# Designing a minibinder against excinuclease ABC subunit C

The target is excinuclease ABC subunit C from Bacteroidota, a DNA repair protein, and the sequence here may be one domain of it. Its binding site combines helices, strands and loops, and is rich in arginine and lysine.

Target sequence: MEYVVYILYSQKRSRYYVGQTNNIKKRIERHNKDLVPSTKGGSPWKLIKTLEVTNRSEALKLENKIKKRGAKRYLEDNQFGV

Starting binder, 69 residues: SEIEEVEKAAAAAEEQDDEEQATASVDSVLDDLEEQQQQNGQNLQQQIQQYRNIRRRIRRRFRLRRRLQ

Predicted structure:
């Protein structure tokens, strides 16, 4: 099963969110319908980047790397156009 | 493992006193598992309960920190 690590940004909360899913389009819709508890109240959430990984264990490792560095700094270091 | 990574993320967020970020990885996994269970008819309840227990422990640690502050 193929997974995607994704990074969202909410201006309302001034905060990045990092998550994983095997269906990015459906998951983003759920975030912006306030159906995901961890991001409820922060809509609209803007999709900044997606990164493909092979399984959930690798997705969590990448998520931790991004969180440890800080999502903004991570995006700048890898020149993903933010 | 997945559980080790979730606990590592929680510990890092706990150092910054950010409860929302401490449970973010667990919440992402739970949302994915619950969606898979609903869509596929798979019984993932044991895994879901395992991650719910982890989330409860993380929230409990934040409650204890606040009592000590």
């Amino acid at each position: 099963m193929e997974y995607v690590v994704y990074i969202l940004y909410s201006q309302k909360r001034s905060r990045y969110y990092v998550g994983q899913t095997n269906n990015i389009k459906k998951r983003i819709e759920r975030h912006n319908k306030d159906l995901v508890p961890s991001t409820k109240g922060g809509s609209p959430w803007k999709l900044i980047k997606t990164l493909e990984v092979t399984n959930r264990s690798e997705a969590l490792k990448l998520e931790n790397k991004i969180k440890k560095r800080g999502a903004k700094r991570y995006l700048e270091d890898n020149q993903f156009g933010v | 493992s997945e559980i080790e990574e979730v606990e590592k993320a929680a510990a890092a967020a706990e150092e910054q006193d950010d409860e929302e970020q401490a449970t973010a990885s667990v919440d992402s996994v739970l949302d994915d598992l619950e969606e898979q269970q609903q869509q596929n008819g798979q019984n993932l309840q044991q895994q879901i309960q395992q991650y719910r227990n982890i989330r409860r422990r993380i929230r409990r640690r934040f409650r204890l920190r606040r009592r000590l502050q």

All structures and binding effects here are computed, not measured, and may be mistaken. Mutations always refer to the binder, and each design is built from and compared with the best design so far.

## 1. p.Asp18Trp and p.Glu20Ile

This pair is predicted to diminish binding. Binder Asp18, in a loop, and Glu20, in helix 2, form salt bridges with target Arg15 and Arg13, respectively. Hydrophobic replacements cannot pair with those charges, a likely cost, although the mutant has no reliable modelled placement.

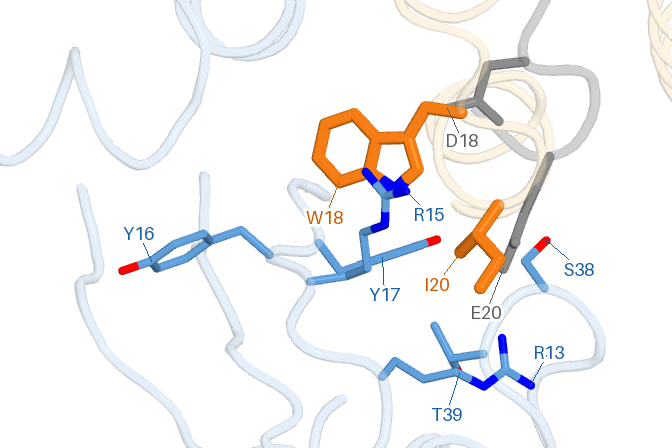
p.Asp18Trp and p.Glu20Ile near target Arg13 and Arg15, with old side chains gray, new ones orange and target residues blue. These views use one predicted model apiece and draw its polar contacts as dashes; the text follows the consensus of the predictions, so the two can differ.

## 2. p.Ala24Leu and p.Gln36Asp

The design is inferior by the score. In helix 2, binder Ala24 grazes target Tyr17, Glu63 and Lys67, while binder Gln36 hydrogen-bonds to target Tyr3. Leucine may crowd its neighbours, or aspartate may fall short of the tyrosine, but the new contacts are uncertain.

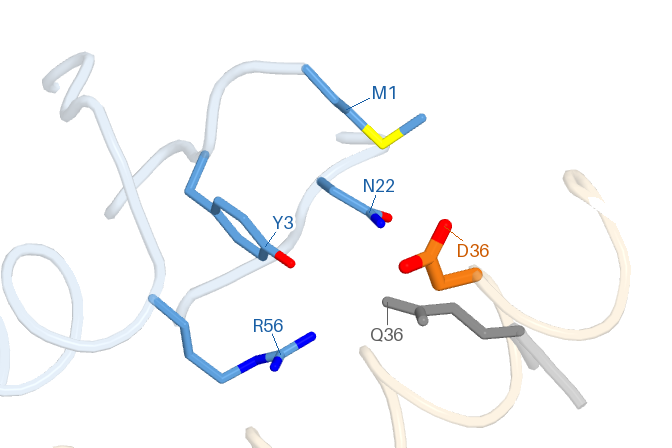
p.Gln36Asp with target Tyr3, Asn22 and Arg56.

## 3. p.Glu5Ala and p.Val29Lys

Predicted binding diminishes sharply. Binder Glu5, in helix 1, lies against target Leu60 and Lys61 and hydrogen-bonds to target Asn64. Binder Val29, in helix 2, rests on target Arg56 and Leu60. No dependable complex emerges, perhaps because alanine gives up contact while lysine brings positive charge beside an arginine.

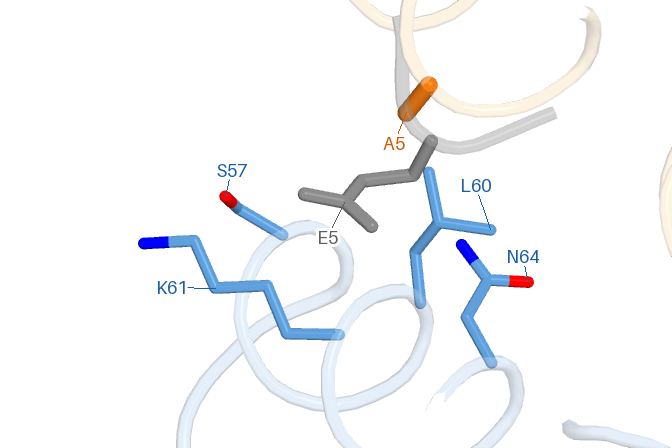
p.Glu5Ala with target Leu60, Lys61 and Asn64.

## 4. p.Glu5Leu and p.Ser28Gln

By the score, this design is inferior. Leucine cannot keep the side-chain hydrogen bond to target Asn64. Binder Ser28, in helix 2, bonds to the backbone and side chain of target Gln20, where glutamine may be too long. The mutant's position is too uncertain to check either idea.

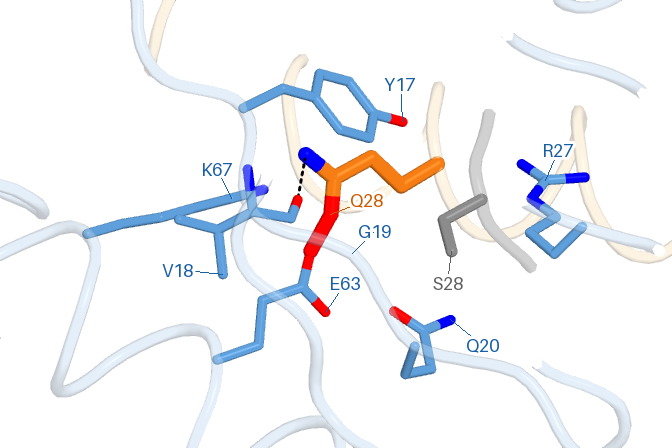
p.Ser28Gln with target Gly19, Gln20 and Arg27.

## 5. p.Glu2Val and p.Glu35Asp

Predicted binding is essentially unchanged, so the starting design stays. In helix 1, binder Val2 still touches target Arg56 and Leu60 but loses glutamate's salt bridge to that arginine. In helix 2, binder Asp35 bridges to target Lys26 and Arg30 instead of Arg27. Gains and losses may cancel.

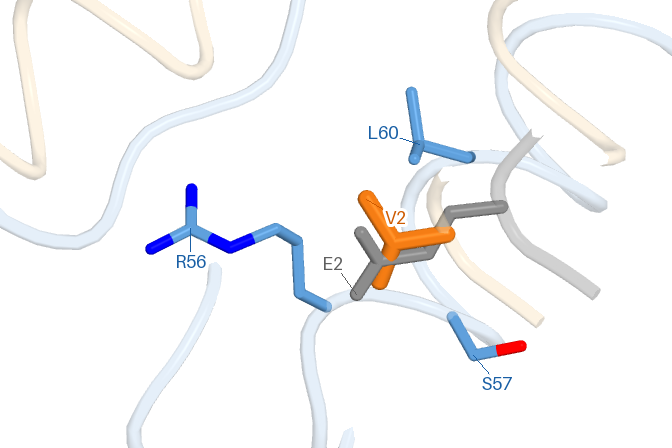
p.Glu2Val with target Arg56, Ser57 and Leu60.

## 6. p.Val29His and p.Asp31Gln

The result is far inferior by the score. Histidine puts a larger, polar ring where valine meets target Arg56 and Leu60. Glutamine removes the charge that pairs binder Asp31, in helix 2, with target Arg27 and Arg30. Either could matter, and the mutant cannot be placed reliably.

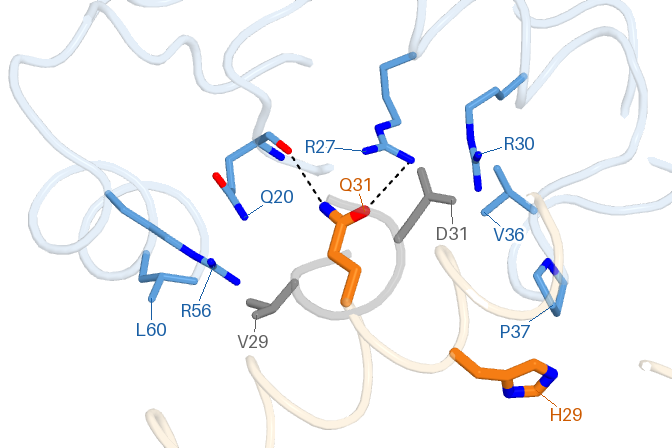
p.Val29His and p.Asp31Gln with target Arg27, Arg30, Arg56 and Leu60.

## 7. p.Ala9Asn and p.Glu20Asp

These mutations are predicted to boost binding, and both are kept. Binder Ala9, in helix 1, only brushes target Asn64. Asparagine hydrogen-bonds to the backbone of target Leu60 and Asn64 and lies against Glu63 and Asn64. Binder Asp20 retains the bridge to target Arg13 and adds contact with target Ser38. These gains seem to outweigh hydrogen bonds lost by binder Glu5 and Ser28.

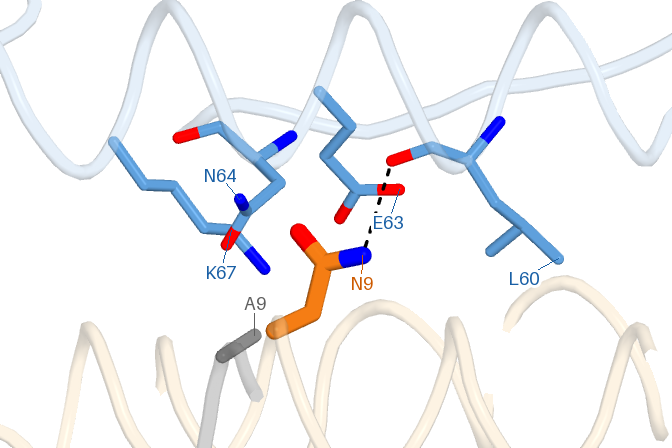
p.Ala9Asn with target Leu60, Glu63 and Asn64.

## 8. p.Glu2Met and p.Asp27Arg

This combination greatly diminishes predicted binding. Binder Glu2 pairs with target Arg56, and binder Asp27, in helix 2, hydrogen-bonds to the backbone and side chain of target Ser38. Removing two acids and adding an arginine probably suits this basic site poorly, though no trustworthy arrangement is available to inspect.

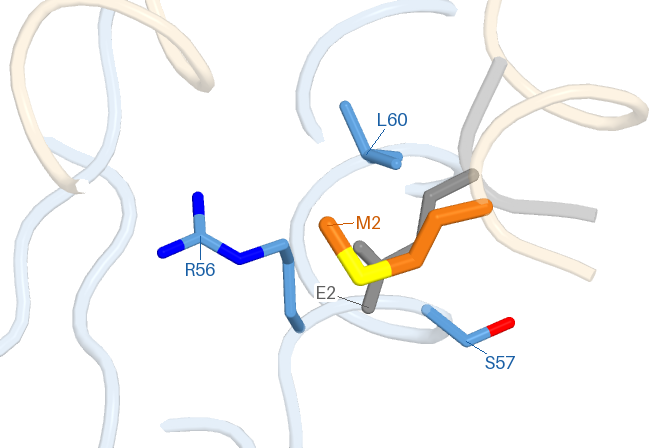
p.Glu2Met with target Arg56, Ser57 and Leu60.

## 9. p.Ala12Thr and p.Glu35Asp

Superior by the score, this becomes the best design so far. In helix 1, binder Ala12 touches target Lys68; threonine keeps that contact, reaches target Lys67 and hydrogen-bonds to target Asn64. Binder Asn9 also gains a bond to target Lys67. Binder Asp35 keeps the salt bridge to target Lys26 but loses packing. Threonine looks the likelier contributor, but is never tested alone.

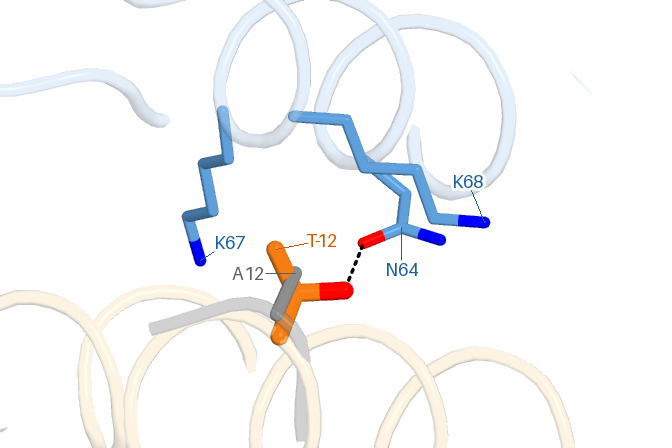
p.Ala12Thr with target Asn64, Lys67 and Lys68.

## 10. p.Asn9Ala and p.Asp32Glu

Binding is predicted to diminish. Alanine gives up the hydrogen bonds to target Leu60, Asn64 and Lys67, and binder Thr12 loses its own to target Asn64. In helix 2, binder Glu32 preserves the bridge to target Arg56 and adds packing on target Tyr3 and Asn22. The loss therefore plausibly lies in helix 1.

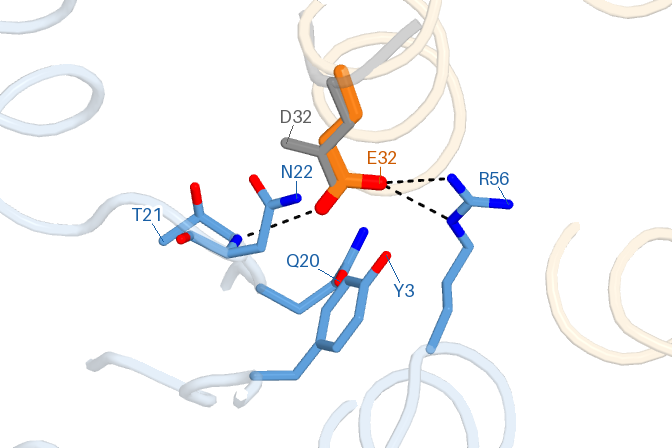
p.Asp32Glu with target Tyr3, Asn22 and Arg56.

## 11. p.Asp20Glu and p.Asp32Glu

The design is about level by the score and is not adopted. Both longer acids keep their salt bridges. Binder Glu20 loses contact with target Ser38, while binder Glu32 gains hydrogen bonds to target Tyr3 and Asn22. Its apparent tolerance here further implicates the loss of binder Asn9 in design 10.

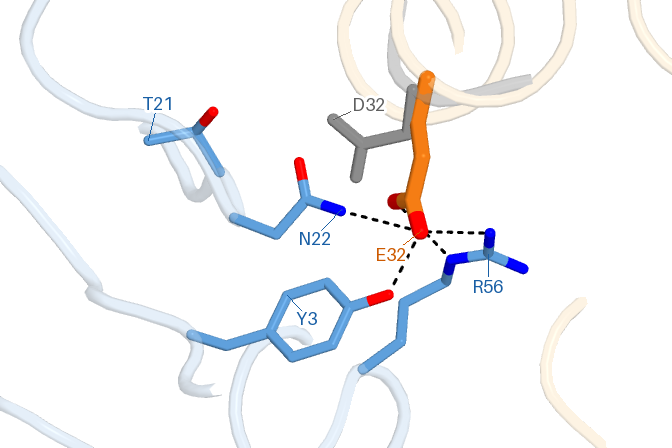
p.Asp32Glu with target Tyr3, Thr21, Asn22 and Arg56.

## 12. p.Val29Ala and p.Asp31Glu

Together these are inferior by the score. Binder Glu31 still bridges to target Arg27 and Arg30 but no longer packs against the former. Alanine scarcely reaches target Arg56, on which valine rests. Since the charge pairs survive, reduced packing is a reasonable explanation.

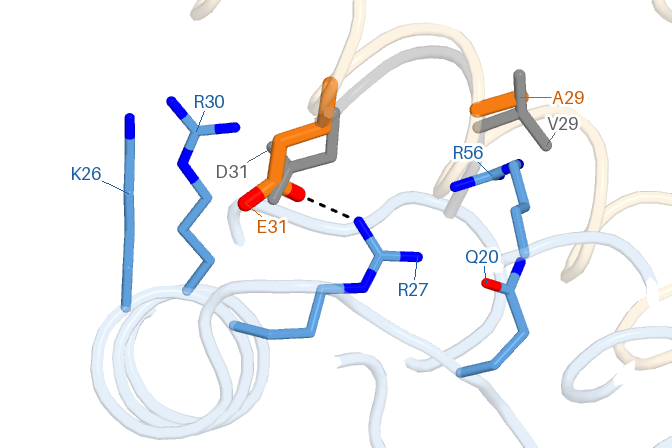
p.Val29Ala and p.Asp31Glu with target Arg27, Arg30 and Arg56.

## 13. p.Glu5Phe and p.Asp27Asn

The pair is predicted to diminish binding greatly. Phenylalanine keeps contact with target Leu60 and Lys61 and adds Asn64, but binder Asn27 loses aspartate's hydrogen bonds to target Ser38. The binder shifts, and its Asn9 loses its bonds to the target backbone. The bulky ring, the missing charge or both could be responsible.

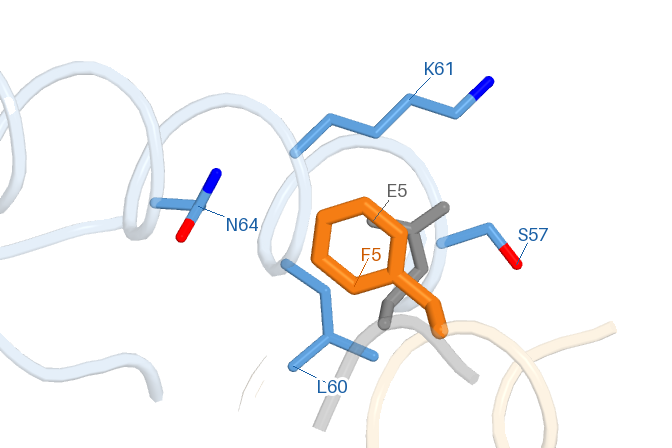
p.Glu5Phe with target Leu60, Lys61 and Asn64.

## 14. p.Lys8His and p.Leu33Gln

By the score, this design is far inferior. Binder Lys8, in helix 1, and Leu33, in helix 2, only skim target Asn64 and Arg56, respectively. The mutant has no reliable placement, and these faint contacts do not explain the result.

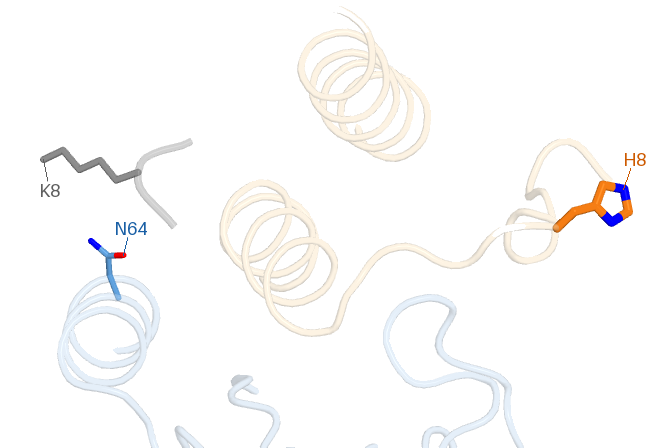
p.Lys8His, overlaid on the earlier design's pose, near target Asn64.

## 15. p.Asp31Leu and p.Asp32Gln

A boost in binding is predicted, and both mutations carry forward. Binder Leu31 gives up the salt bridges to target Arg27 and Arg30 but still lies against both and reaches target Val36. Binder Gln32 trades its bridge to target Arg56 for hydrogen bonds to that residue and target Gln20. Arginine offers a hydrocarbon stem and hydrogen-bond donors, which may explain why neutral partners can serve.

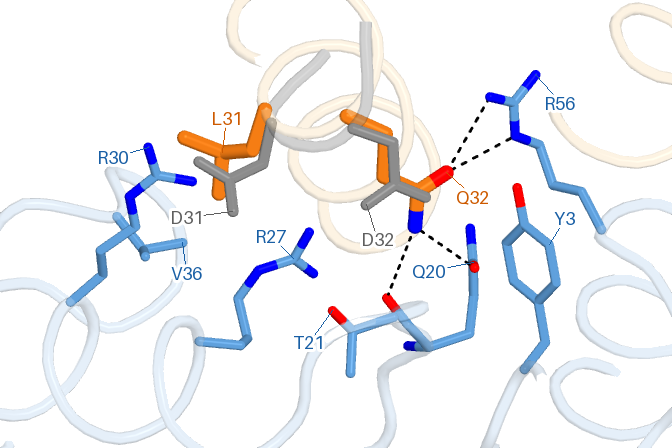
p.Asp31Leu and p.Asp32Gln with target Gln20, Arg27, Arg30, Val36 and Arg56.

## 16. p.Glu5Leu and p.Ser28Gly

This design is superior by the score, and both mutations stay. Binder Leu5 extends the packing on target Leu60 and Lys61 to Ser57. Binder Gly28 drops serine's contacts with target Gln20 but keeps a backbone hydrogen bond to target Arg27. The contrast with design 4, which has the same leucine, suggests that binder position 28 needs to be small, although other positions also differ.

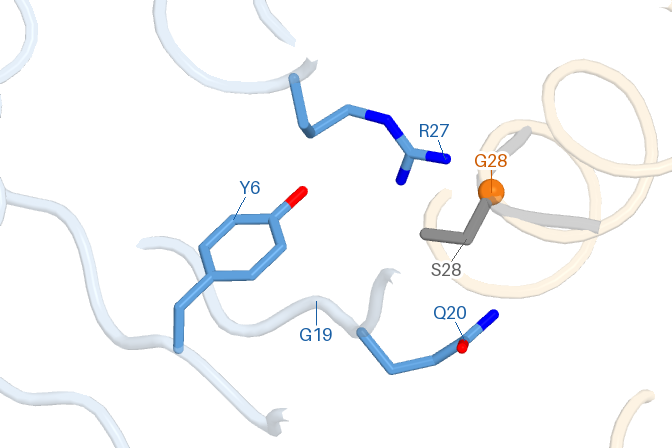
p.Ser28Gly with target Gly19, Gln20 and Arg27.

## What this target wants from a binder

Design 16 is the overall best, far superior to the start by the score, with a confidently predicted interface.

Final sequence: SEIELVEKNAATAEEQDDEDQATASVDGVLLQLEDQQQQNGQNLQQQIQQYRNIRRRIRRRFRLRRRLQ

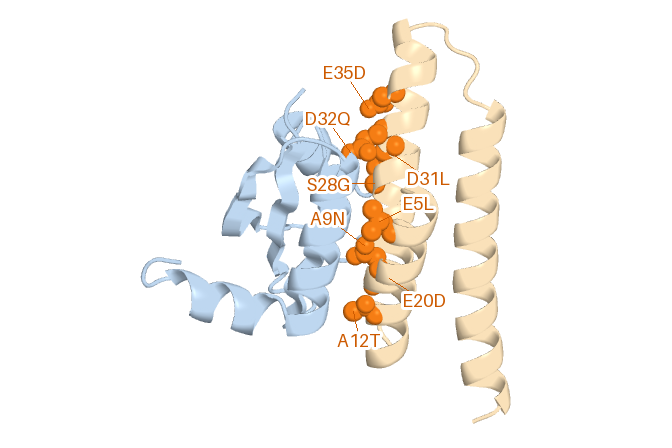
The final complex, with the target pale blue, the binder pale orange and side chains that differ from the start as orange spheres.

Because mutations come in pairs, preferences at single positions are inferences. In binder helix 1, the predictions favor Leu5 against target Leu60 and Lys61, with Asn9 and Thr12 hydrogen-bonding around target Asn64.

In helix 2, they favor binder Asp27 facing target Ser38, a small residue at 28, compact hydrophobic Val29, nonpolar Leu31 and hydrogen-bonding Gln32. Binder acids at 2, 18, 20 and 35 meet the target's positive charges, while the unmutated binder Gln21 and Ser25 bond to target Lys67.

The predictions disfavor designs that replace binder Asp27 or Val29, remove Asn9, put glutamine at 28, or make both 18 and 20 hydrophobic. Even on this basic surface, they can favor giving up a salt bridge when packing or hydrogen bonds take its place.